Biochemist: How can a nanobody grip a surface where greasy side chains lie among acidic ones, which are costly to strip of water? The target is an aspartyl protease from an Acidobacteriota bacterium.

Target: MGLFKSKLAVWNPASPARVEELELLVDTGASYSWFLRQRIEALGIRPTGRMQFRTIDGRVLEREVAPVFVRSDGHVGGDTIVVAESGDAEVLGAHTVESLGLAADPVQKKLIPTVGMALTGMIKD

Starting nanobody: QVKLEESGGGLVQAGGSLRLSCAASGRFFSSYSMGWFRQTPGKERELVAAILSSGGSTHYADSVKGRFTISRDNAKSTVYLQMNSLKPEDTAVYYCAAERIPYPGFYWGPGTQVTVSS

The predicted pose of the binder on its target:
């Protein structure tokens, strides 16, 4: 279980007029975001490739991947996400959060601009 | 996240049996796929057996098929490895592992030694 959920607007780069809002568990320990197949299909997004995962049963697990544009609190980004199948959890992963120019703040339980975090680190001596 | 503790290892004669247990602490045990790996000195860990979170599907290394059985008890948050017809080459440290798709990586226990004497 992650620390908090966040809302994310998602749309198809090829058909930007339709925008879907998702509420996803933020887990920046996960590299990629996972969105359910039905959401990807509802947006008319075509998968563009596959990703492989090694599993405990010794098999290579493959999942389709798809391009999305995303927006959170006025920040816009773009990413390739993993198409989750029925039964998979949906998560907002680190790569998508970075594409938005944001970072997870577990104290405030929200996404915040990366510039604020970088300046905080740079100011310290 | 999930914390794992193995038990049931020890010394046994060839042809004998042992049952390993792996107790998991933490939430949502039923959502993890569980596995047993083993390691001998100087070699990498190798998969022995796995049991998936949904459906209970199992998979075994060829070297243990027909001799070892993995099972789980979700109410007790525990996974088991029944090891029958043990051979000296089964001697290793046995590790419990947990995996949650969609995330890469395993959670590991500290391991339990199994020694099979001829």
């Amino acid at each position: 279980m992650g620390l908090f959920k966040s809302k994310l607007a998602v749309w198809n780069p090829a058909s930007p007029a339709r925008v879907e809002e998702l509420e996803l568990l933020v887990d920046t320990g996960a590299s990629y975001s996972w969105f359910l197949r039905q959401r990807i299909e509802a947006l008319g997004i075509r998968p563009t490739g596959r990703m492989q995962f090694r599993t405990i049963d010794g098999r290579v697990l493959e999942r389709e991947v798809a391009p999305v544009f995303v927006r959170s609190d006025g920040h816009v980004g773009g990413d390739t996400i993993v198409v989750a199948e029925s039964g998979d959890a949906e998560v907002l992963g680190a790569h998508t959060v970075e594409s938005l120019g944001l970072a997870a703040d577990p104290v405030q339980k929200k996404l915040i601009p990366t510039v604020g975090m970088a300046l905080t680190g740079m100011i310290k001596d | 996240q999930v914390k794992l503790e193995e038990s049931g290892g020890g010394l046994v004669q060839a042809g004998g049996s042992l049952r390993l247990s792996c107790a998991a602490s933490g939430r949502f045990f039923s959502s993890y796929s569980m596995g047993w790996f083993r390691q001998t000195p100087g070699k990498e860990r190798e998969l022995v057996a796995a049991i998936l979170s949904s459906g209970g599907s199992t998979h075994y290394a060829d070297s243990v098929k027909g001799r070892f059985t993995i099972s789980r008890d979700n109410a007790k948050s525990t996974v088991y490895l029944q090891m029958n017809s043990l051979k000296p080459e089964d001697t290793a440290v046995y590790y419990c592992a947990a995996e949650r798709i969609p995330y890469p990586g395993f959670y590991w226990g500290p391991g339990t030694q199994v020694t099979v004497s001829s």

Structural biologist: It must cover the nonpolar parts while giving any buried polar groups a partner. All structures and binding effects here are predicted from computer-built interfaces, not measured. Numbering is sequential along each chain, not by an antibody scheme.

Biochemist: Call the best design so far the parent sequence. Is the first candidate, P102Q in CDR3, tighter or looser?

Structural biologist: Pro102 has no assignable contacts, because the starting nanobody cannot be placed reliably. The candidate is predicted to be tighter and becomes the parent sequence. Gln102 rests against target Trp34 and hydrogen-bonds to the target's Ala89 backbone. Glutamine offers donors that proline lacks, which may anchor the loop.

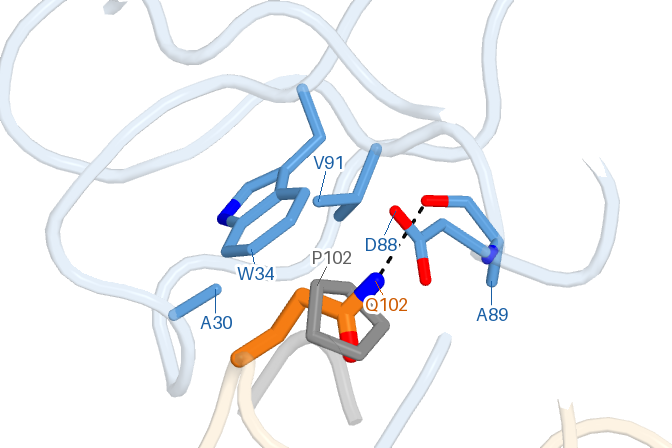
P102Q near target Trp34, Ala89 and Val91, with the old side chain gray, the new one orange and target residues blue. These views use one predicted model apiece and draw its polar contacts as dashes; a bond that most other predictions lack is treated as absent in the text.

Biochemist: How does predicted affinity change with Y103R/P104K/F106Y?

Structural biologist: Tyr103 hydrogen-bonds to target Asp27 and lies against it, Gly29 and Ala30. Pro104 grazes target Gly29, and Phe106 meets target Ile56. Predicted affinity falls, so the parent stays. Similar packing remains, and binder Arg103 and Arg100 both form salt bridges with Asp27. These may not repay the cost of burying charge.

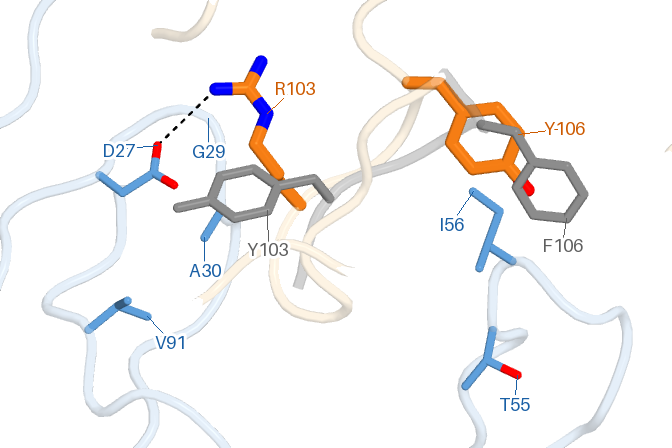
Y103R/F106Y near target Asp27, Gly29, Ala30 and Ile56.

Biochemist: Which way does binding move with S33N/A98D/Y103F?

Structural biologist: Ser33 and Ala98 brush target Ile56, while Tyr103 bonds to target Asp27. Predicted binding moves sharply downward, and no reliable pose remains. Losing the tyrosine hydroxyl or putting an acid near isoleucine could each be responsible.

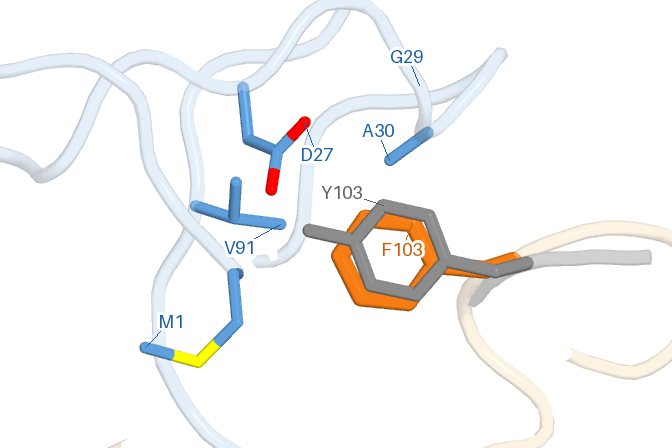
Y103F near target Asp27, Gly29 and Ala30.

Biochemist: Is S54Q/E99Q tighter or looser than the parent sequence?

Structural biologist: Ser54 in CDR2 skims target Ser86. Glu99 lies against target Thr55 and Ile56, bonding to the latter's backbone. The prediction is tighter, and both mutations carry forward. Gln54 meets target Gly87, Gln99 adds a hydrogen bond to the target's Arg54 backbone, and binder Leu52 reaches target Asp57. An amide both donates and accepts hydrogen bonds, which probably suits this strand, though neither mutation is isolated.

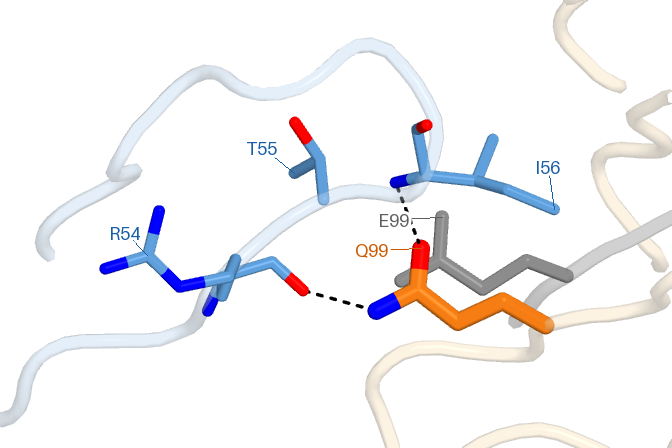
E99Q near target Arg54, Thr55 and Ile56.

Biochemist: What does L52F do to affinity?

Structural biologist: Leu52 in CDR2 sits against target Asp57. Predicted affinity falls steeply. Phe52 touches both Ile56 and Asp57 of the target, but binder Ala50 loses Asp57. In this parent sequence, the ring may shift how that target loop sits.

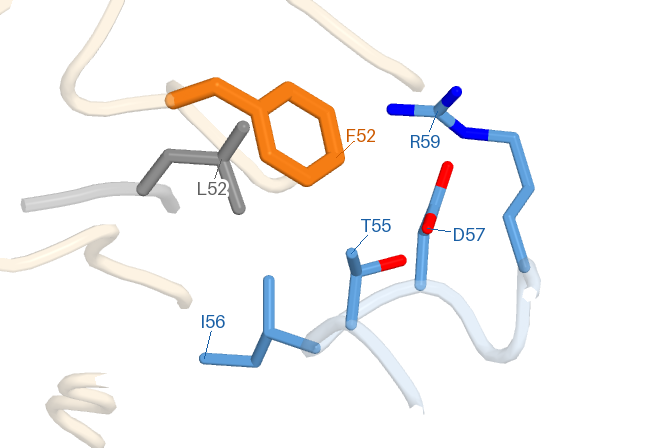
L52F near target Ile56 and Asp57.

Biochemist: In which direction does A97Y/Q102L take binding?

Structural biologist: Ala97 just reaches target Ile56, and Gln102 holds target Trp34 and Ala89. Far downward, in the prediction, with no dependable placement. Leucine's side chain cannot make glutamine's hydrogen bond, and tyrosine may be too large beside Ile56.

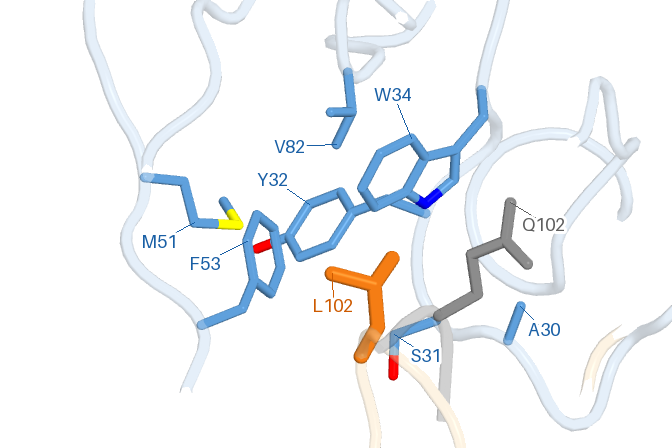
Q102L near target Ala30, Trp34 and Phe53.

Biochemist: Does S33T make a tighter or a looser binder?

Structural biologist: Ser33 in CDR1 has only glancing contact with target Ile56. The candidate is predicted to be much looser. Thr33 presses on Ile56 and binder Ile101 gains target Phe53, while binder Leu52 loses target Asp57. The added methyl may displace the target loop, but the contacts hardly explain so large a drop.

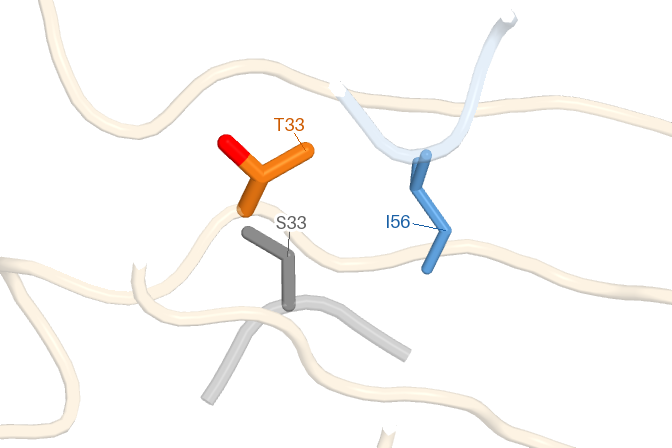
S33T near target Ile56.

Biochemist: How does affinity respond to R27N?

Structural biologist: Binder Arg27 in CDR1 grazes target Leu3. Predicted affinity falls. Asn27 grazes it too, while binder Ile101 gains target Phe53 and binder Ala50 loses target Asp57. Removing positive charge near an acidic surface might matter, but the local contact offers no explanation.

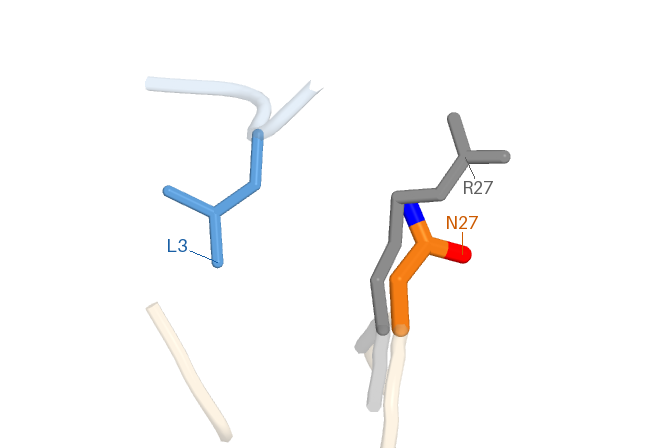
R27N near target Leu3, with the old binder laid onto the new pose.

Biochemist: Does G35H/R100I move binding up or down?

Structural biologist: Gly35 lies at the fringe of target Ile56, and Arg100 in the current parent forms a salt bridge with target Asp27. Computed binding goes far down, leaving no trustworthy pose. Isoleucine cannot pair with the acid, and histidine may crowd the space that glycine leaves open.

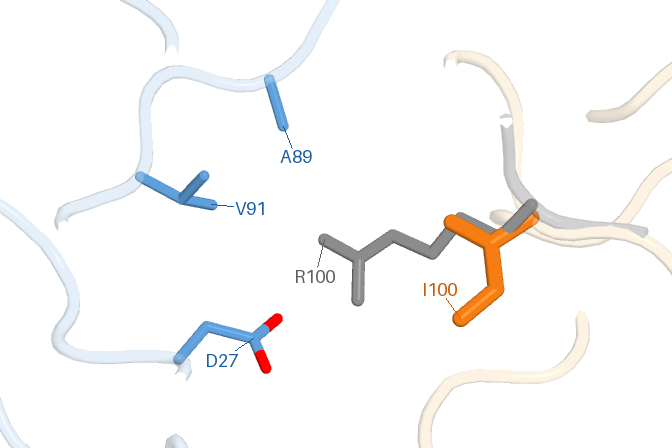
R100I near target Asp27, Ala89 and Val91, laid onto the parent's pose.

Biochemist: Tighter or looser with A50T/Y103V?

Structural biologist: Ala50 touches target Asp57, and Tyr103 covers target Asp27, Gly29 and Ala30. Looser, as modelled. Thr50 adds target Ile56, but Val103 loses Asp27, and binder Leu52 and His59 leave Asp57. New contacts with target Ser86 and Phe53 apparently cannot compensate.

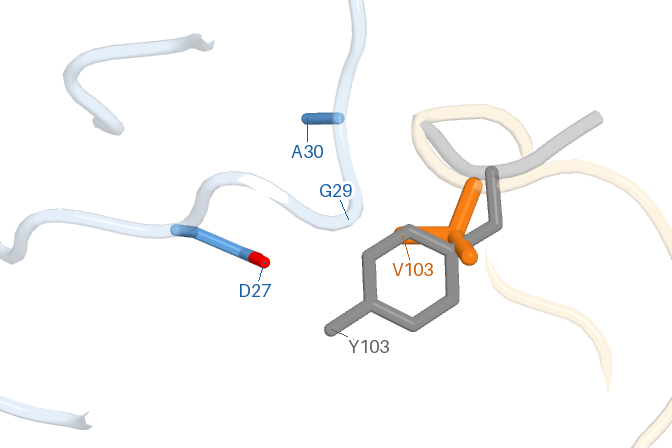
Y103V near target Asp27, Gly29 and Ala30.

Biochemist: Describe the affinity change from A97L/I101L/G105S.

Structural biologist: Ala97 brushes target Ile56, Ile101 rests on target Trp34, and Gly105 has no consistent partner. Predicted affinity falls. Yet Leu97 fits against Ile56 and Leu101 adds target Phe53, while Ser105 stays unengaged and binder Ala50 loses target Asp57. CDR3 may need glycine's backbone freedom at 105, although this candidate cannot establish that.

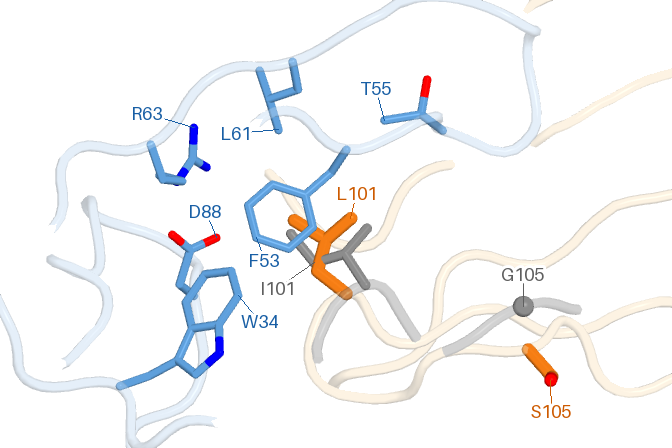
I101L/G105S with target Trp34, Phe53 and Leu61.

Biochemist: Which way, if any, does L52H/F106N shift binding?

Structural biologist: Leu52 contacts target Asp57, and Phe106 contacts target Ile56. No clear shift is predicted, so the parent sequence stays. His52 has no lasting contact, Asn106 only skims Ile56, and binder Gln102 gains target Val91. Either the old contacts contribute little or the changes offset each other.

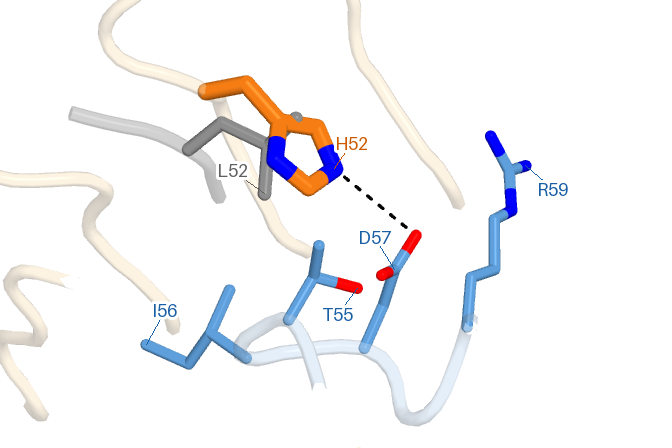
L52H near target Ile56, Asp57 and Arg59.

Biochemist: Is R100P/Y103R a tighter or a looser candidate?

Structural biologist: Arg100 and Tyr103 both engage target Asp27. It is predicted to be far looser, with no convincing pose. Proline removes a charge partner and restricts the backbone, and an arginine at 103 seems unable to stand in.

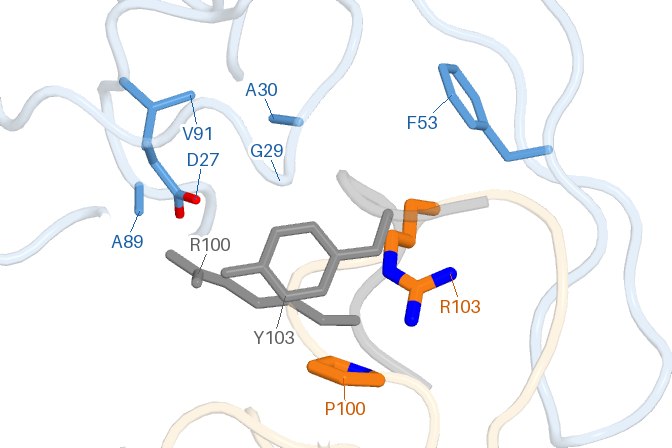
R100P/Y103R near target Asp27, Gly29 and Ala30, laid onto the parent's pose.

Biochemist: What happens to affinity with R100K/Y103N?

Structural biologist: These replace the same two partners of target Asp27. Predicted affinity falls. Lys100 keeps the salt bridge, but Asn103 touches only target Gly29, and binder Leu52 loses target Asp57. Gains at target Leu3 and Val91 seem insufficient, and asparagine is probably too short to do tyrosine's job.

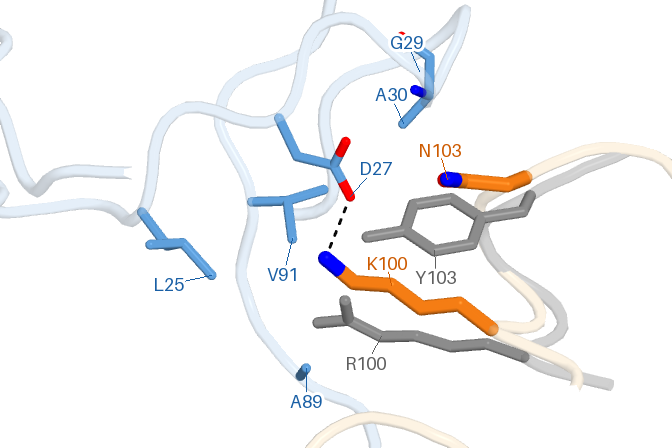
R100K/Y103N near target Asp27, Gly29 and Ala30.

Biochemist: What is the direction for R27A/Q102Y?

Structural biologist: Binder Arg27 lightly touches target Leu3, and Gln102 engages target Trp34 and Ala89. Predicted binding heads steeply downward. Ala27 makes no steady contact. Tyr102 spreads over target Ala30, Trp34 and Val91, and binder Ile101 gains target Phe53 and Leu61, but the Ala89 hydrogen bond goes, as does binder Gln54's contact with target Gly87. Extra packing may be a poor substitute for that bond.

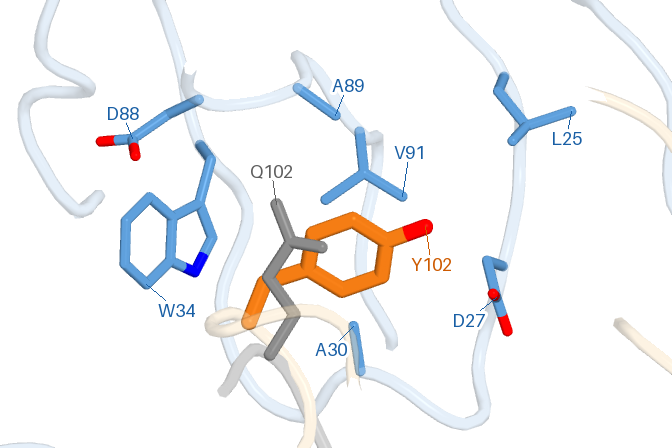
Q102Y near target Ala30, Trp34, Ala89 and Val91.

Biochemist: Does L52I/A98P/I101D tighten or loosen binding?

Structural biologist: Leu52 meets target Asp57, Ala98 grazes target Ile56, and Ile101 leans on target Trp34. Binding is predicted to loosen greatly, and the nanobody has no settled placement. Aspartate probably suits the aromatic patch poorly, and proline may distort CDR3.

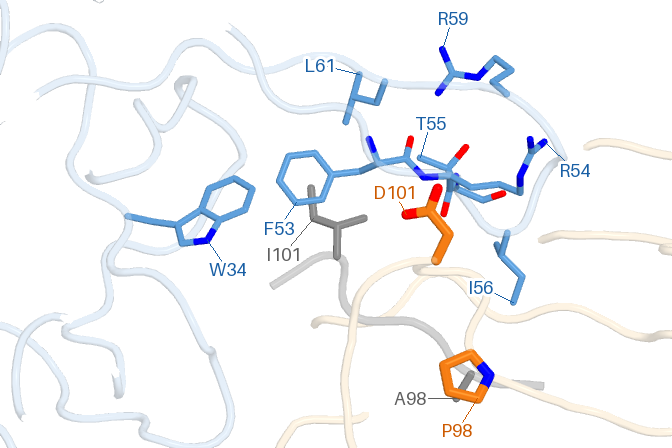
A98P/I101D near target Trp34, Phe53 and Ile56, laid onto the parent's pose.

Biochemist: How does S53A/G55D/I101L affect affinity?

Structural biologist: Binder Ser53 and Gly55 have no persistent contacts, while Ile101 touches target Trp34. Predicted affinity rises, and all three mutations carry forward. Ala53 and Asp55 remain unengaged, and binder Gln54 loses target Gly87, but Leu101 spans target Trp34 and Phe53. Leucine's shape may suit those rings. However, it also appeared in the rejected A97L/I101L/G105S, so the accompanying mutations matter.

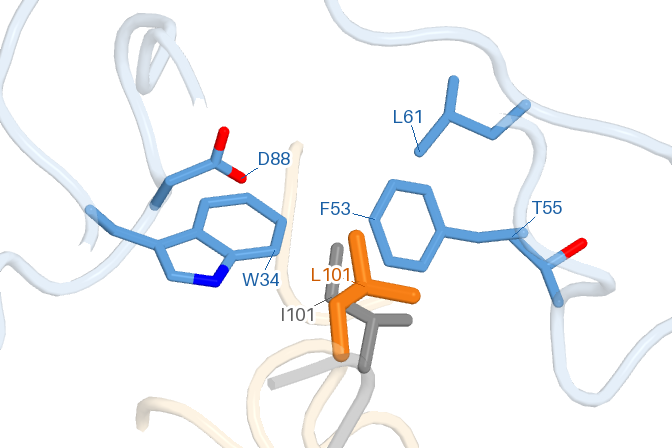
I101L near target Trp34, Phe53 and Leu61.

Biochemist: Which way does binding go with L52F/A97L?

Structural biologist: Leu52 rests on target Asp57, and Ala97 scarcely reaches target Ile56. Upward: predicted binding improves, and both mutations are kept. Phe52 retains Asp57, Leu97 packs against Ile56, and binder Ala50 switches from Asp57 to Ile56. Binder Phe106 takes over target Thr55 from Gln99. Enclosing Ile56 more fully is a plausible reason. L52F alone fared badly in an earlier parent, so its effect may depend on Leu97 or the intervening mutations.

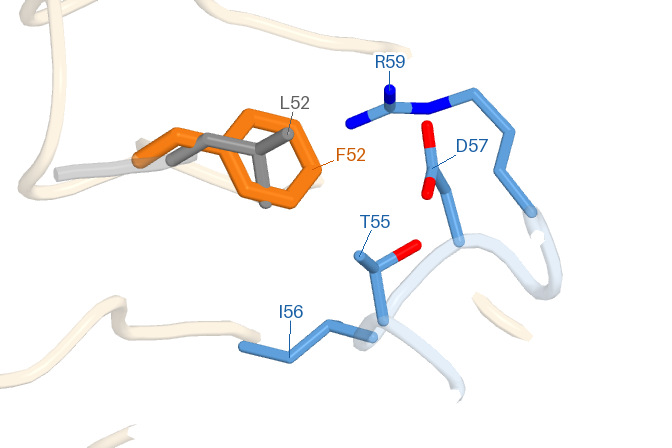
L52F near target Thr55, Ile56 and Asp57.

Biochemist: Which design is best overall?

Structural biologist: That one, carrying L52F/S53A/S54Q/G55D/A97L/E99Q/I101L/P102Q. It is predicted to bind far better than the start, with a confidently modelled interface.

Final nanobody: QVKLEESGGGLVQAGGSLRLSCAASGRFFSSYSMGWFRQTPGKERELVAAIFAQDGSTHYADSVKGRFTISRDNAKSTVYLQMNSLKPEDTAVYYCLAQRLQYPGFYWGPGTQVTVSS

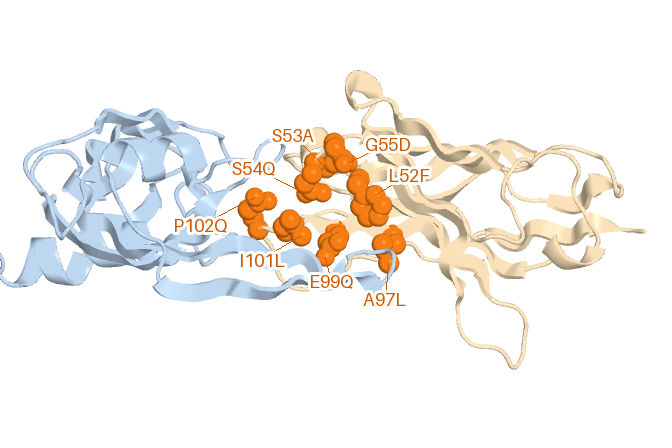
The final complex, with the target pale blue, the binder pale orange and side chains that differ from the start as orange spheres.

Biochemist: So what does this target want from a binder?

Structural biologist: The predictions favor a CDR3 that combines well-placed polar groups with moderate hydrophobic bulk. Gln102, the only gain isolated by a single mutation, bonds to the target's Ala89 backbone beside Trp34 and Val91, while Gln99 bonds to its Arg54 backbone. Target Asp27 takes a positive charge from Arg100 and a hydrogen bond from Tyr103.

For packing, they favor Leu101 against target Trp34, Phe53 and Leu61, and binder Leu97, Phe37, Ala50 and Phe106 around target Ile56. Binder Leu47, Phe52 and His59 flank target Asp57, while Arg27 and Phe28 in CDR1 cover target Leu3.

They disfavor threonine at binder position 33 and asparagine at 27. Candidates that replace Arg100, Gln102 or Tyr103, or put aspartate at 98 or 101, also fare worse, though always with several mutations at once. More contacts alone are no guide: the predictions favor added packing that leaves the polar anchors intact.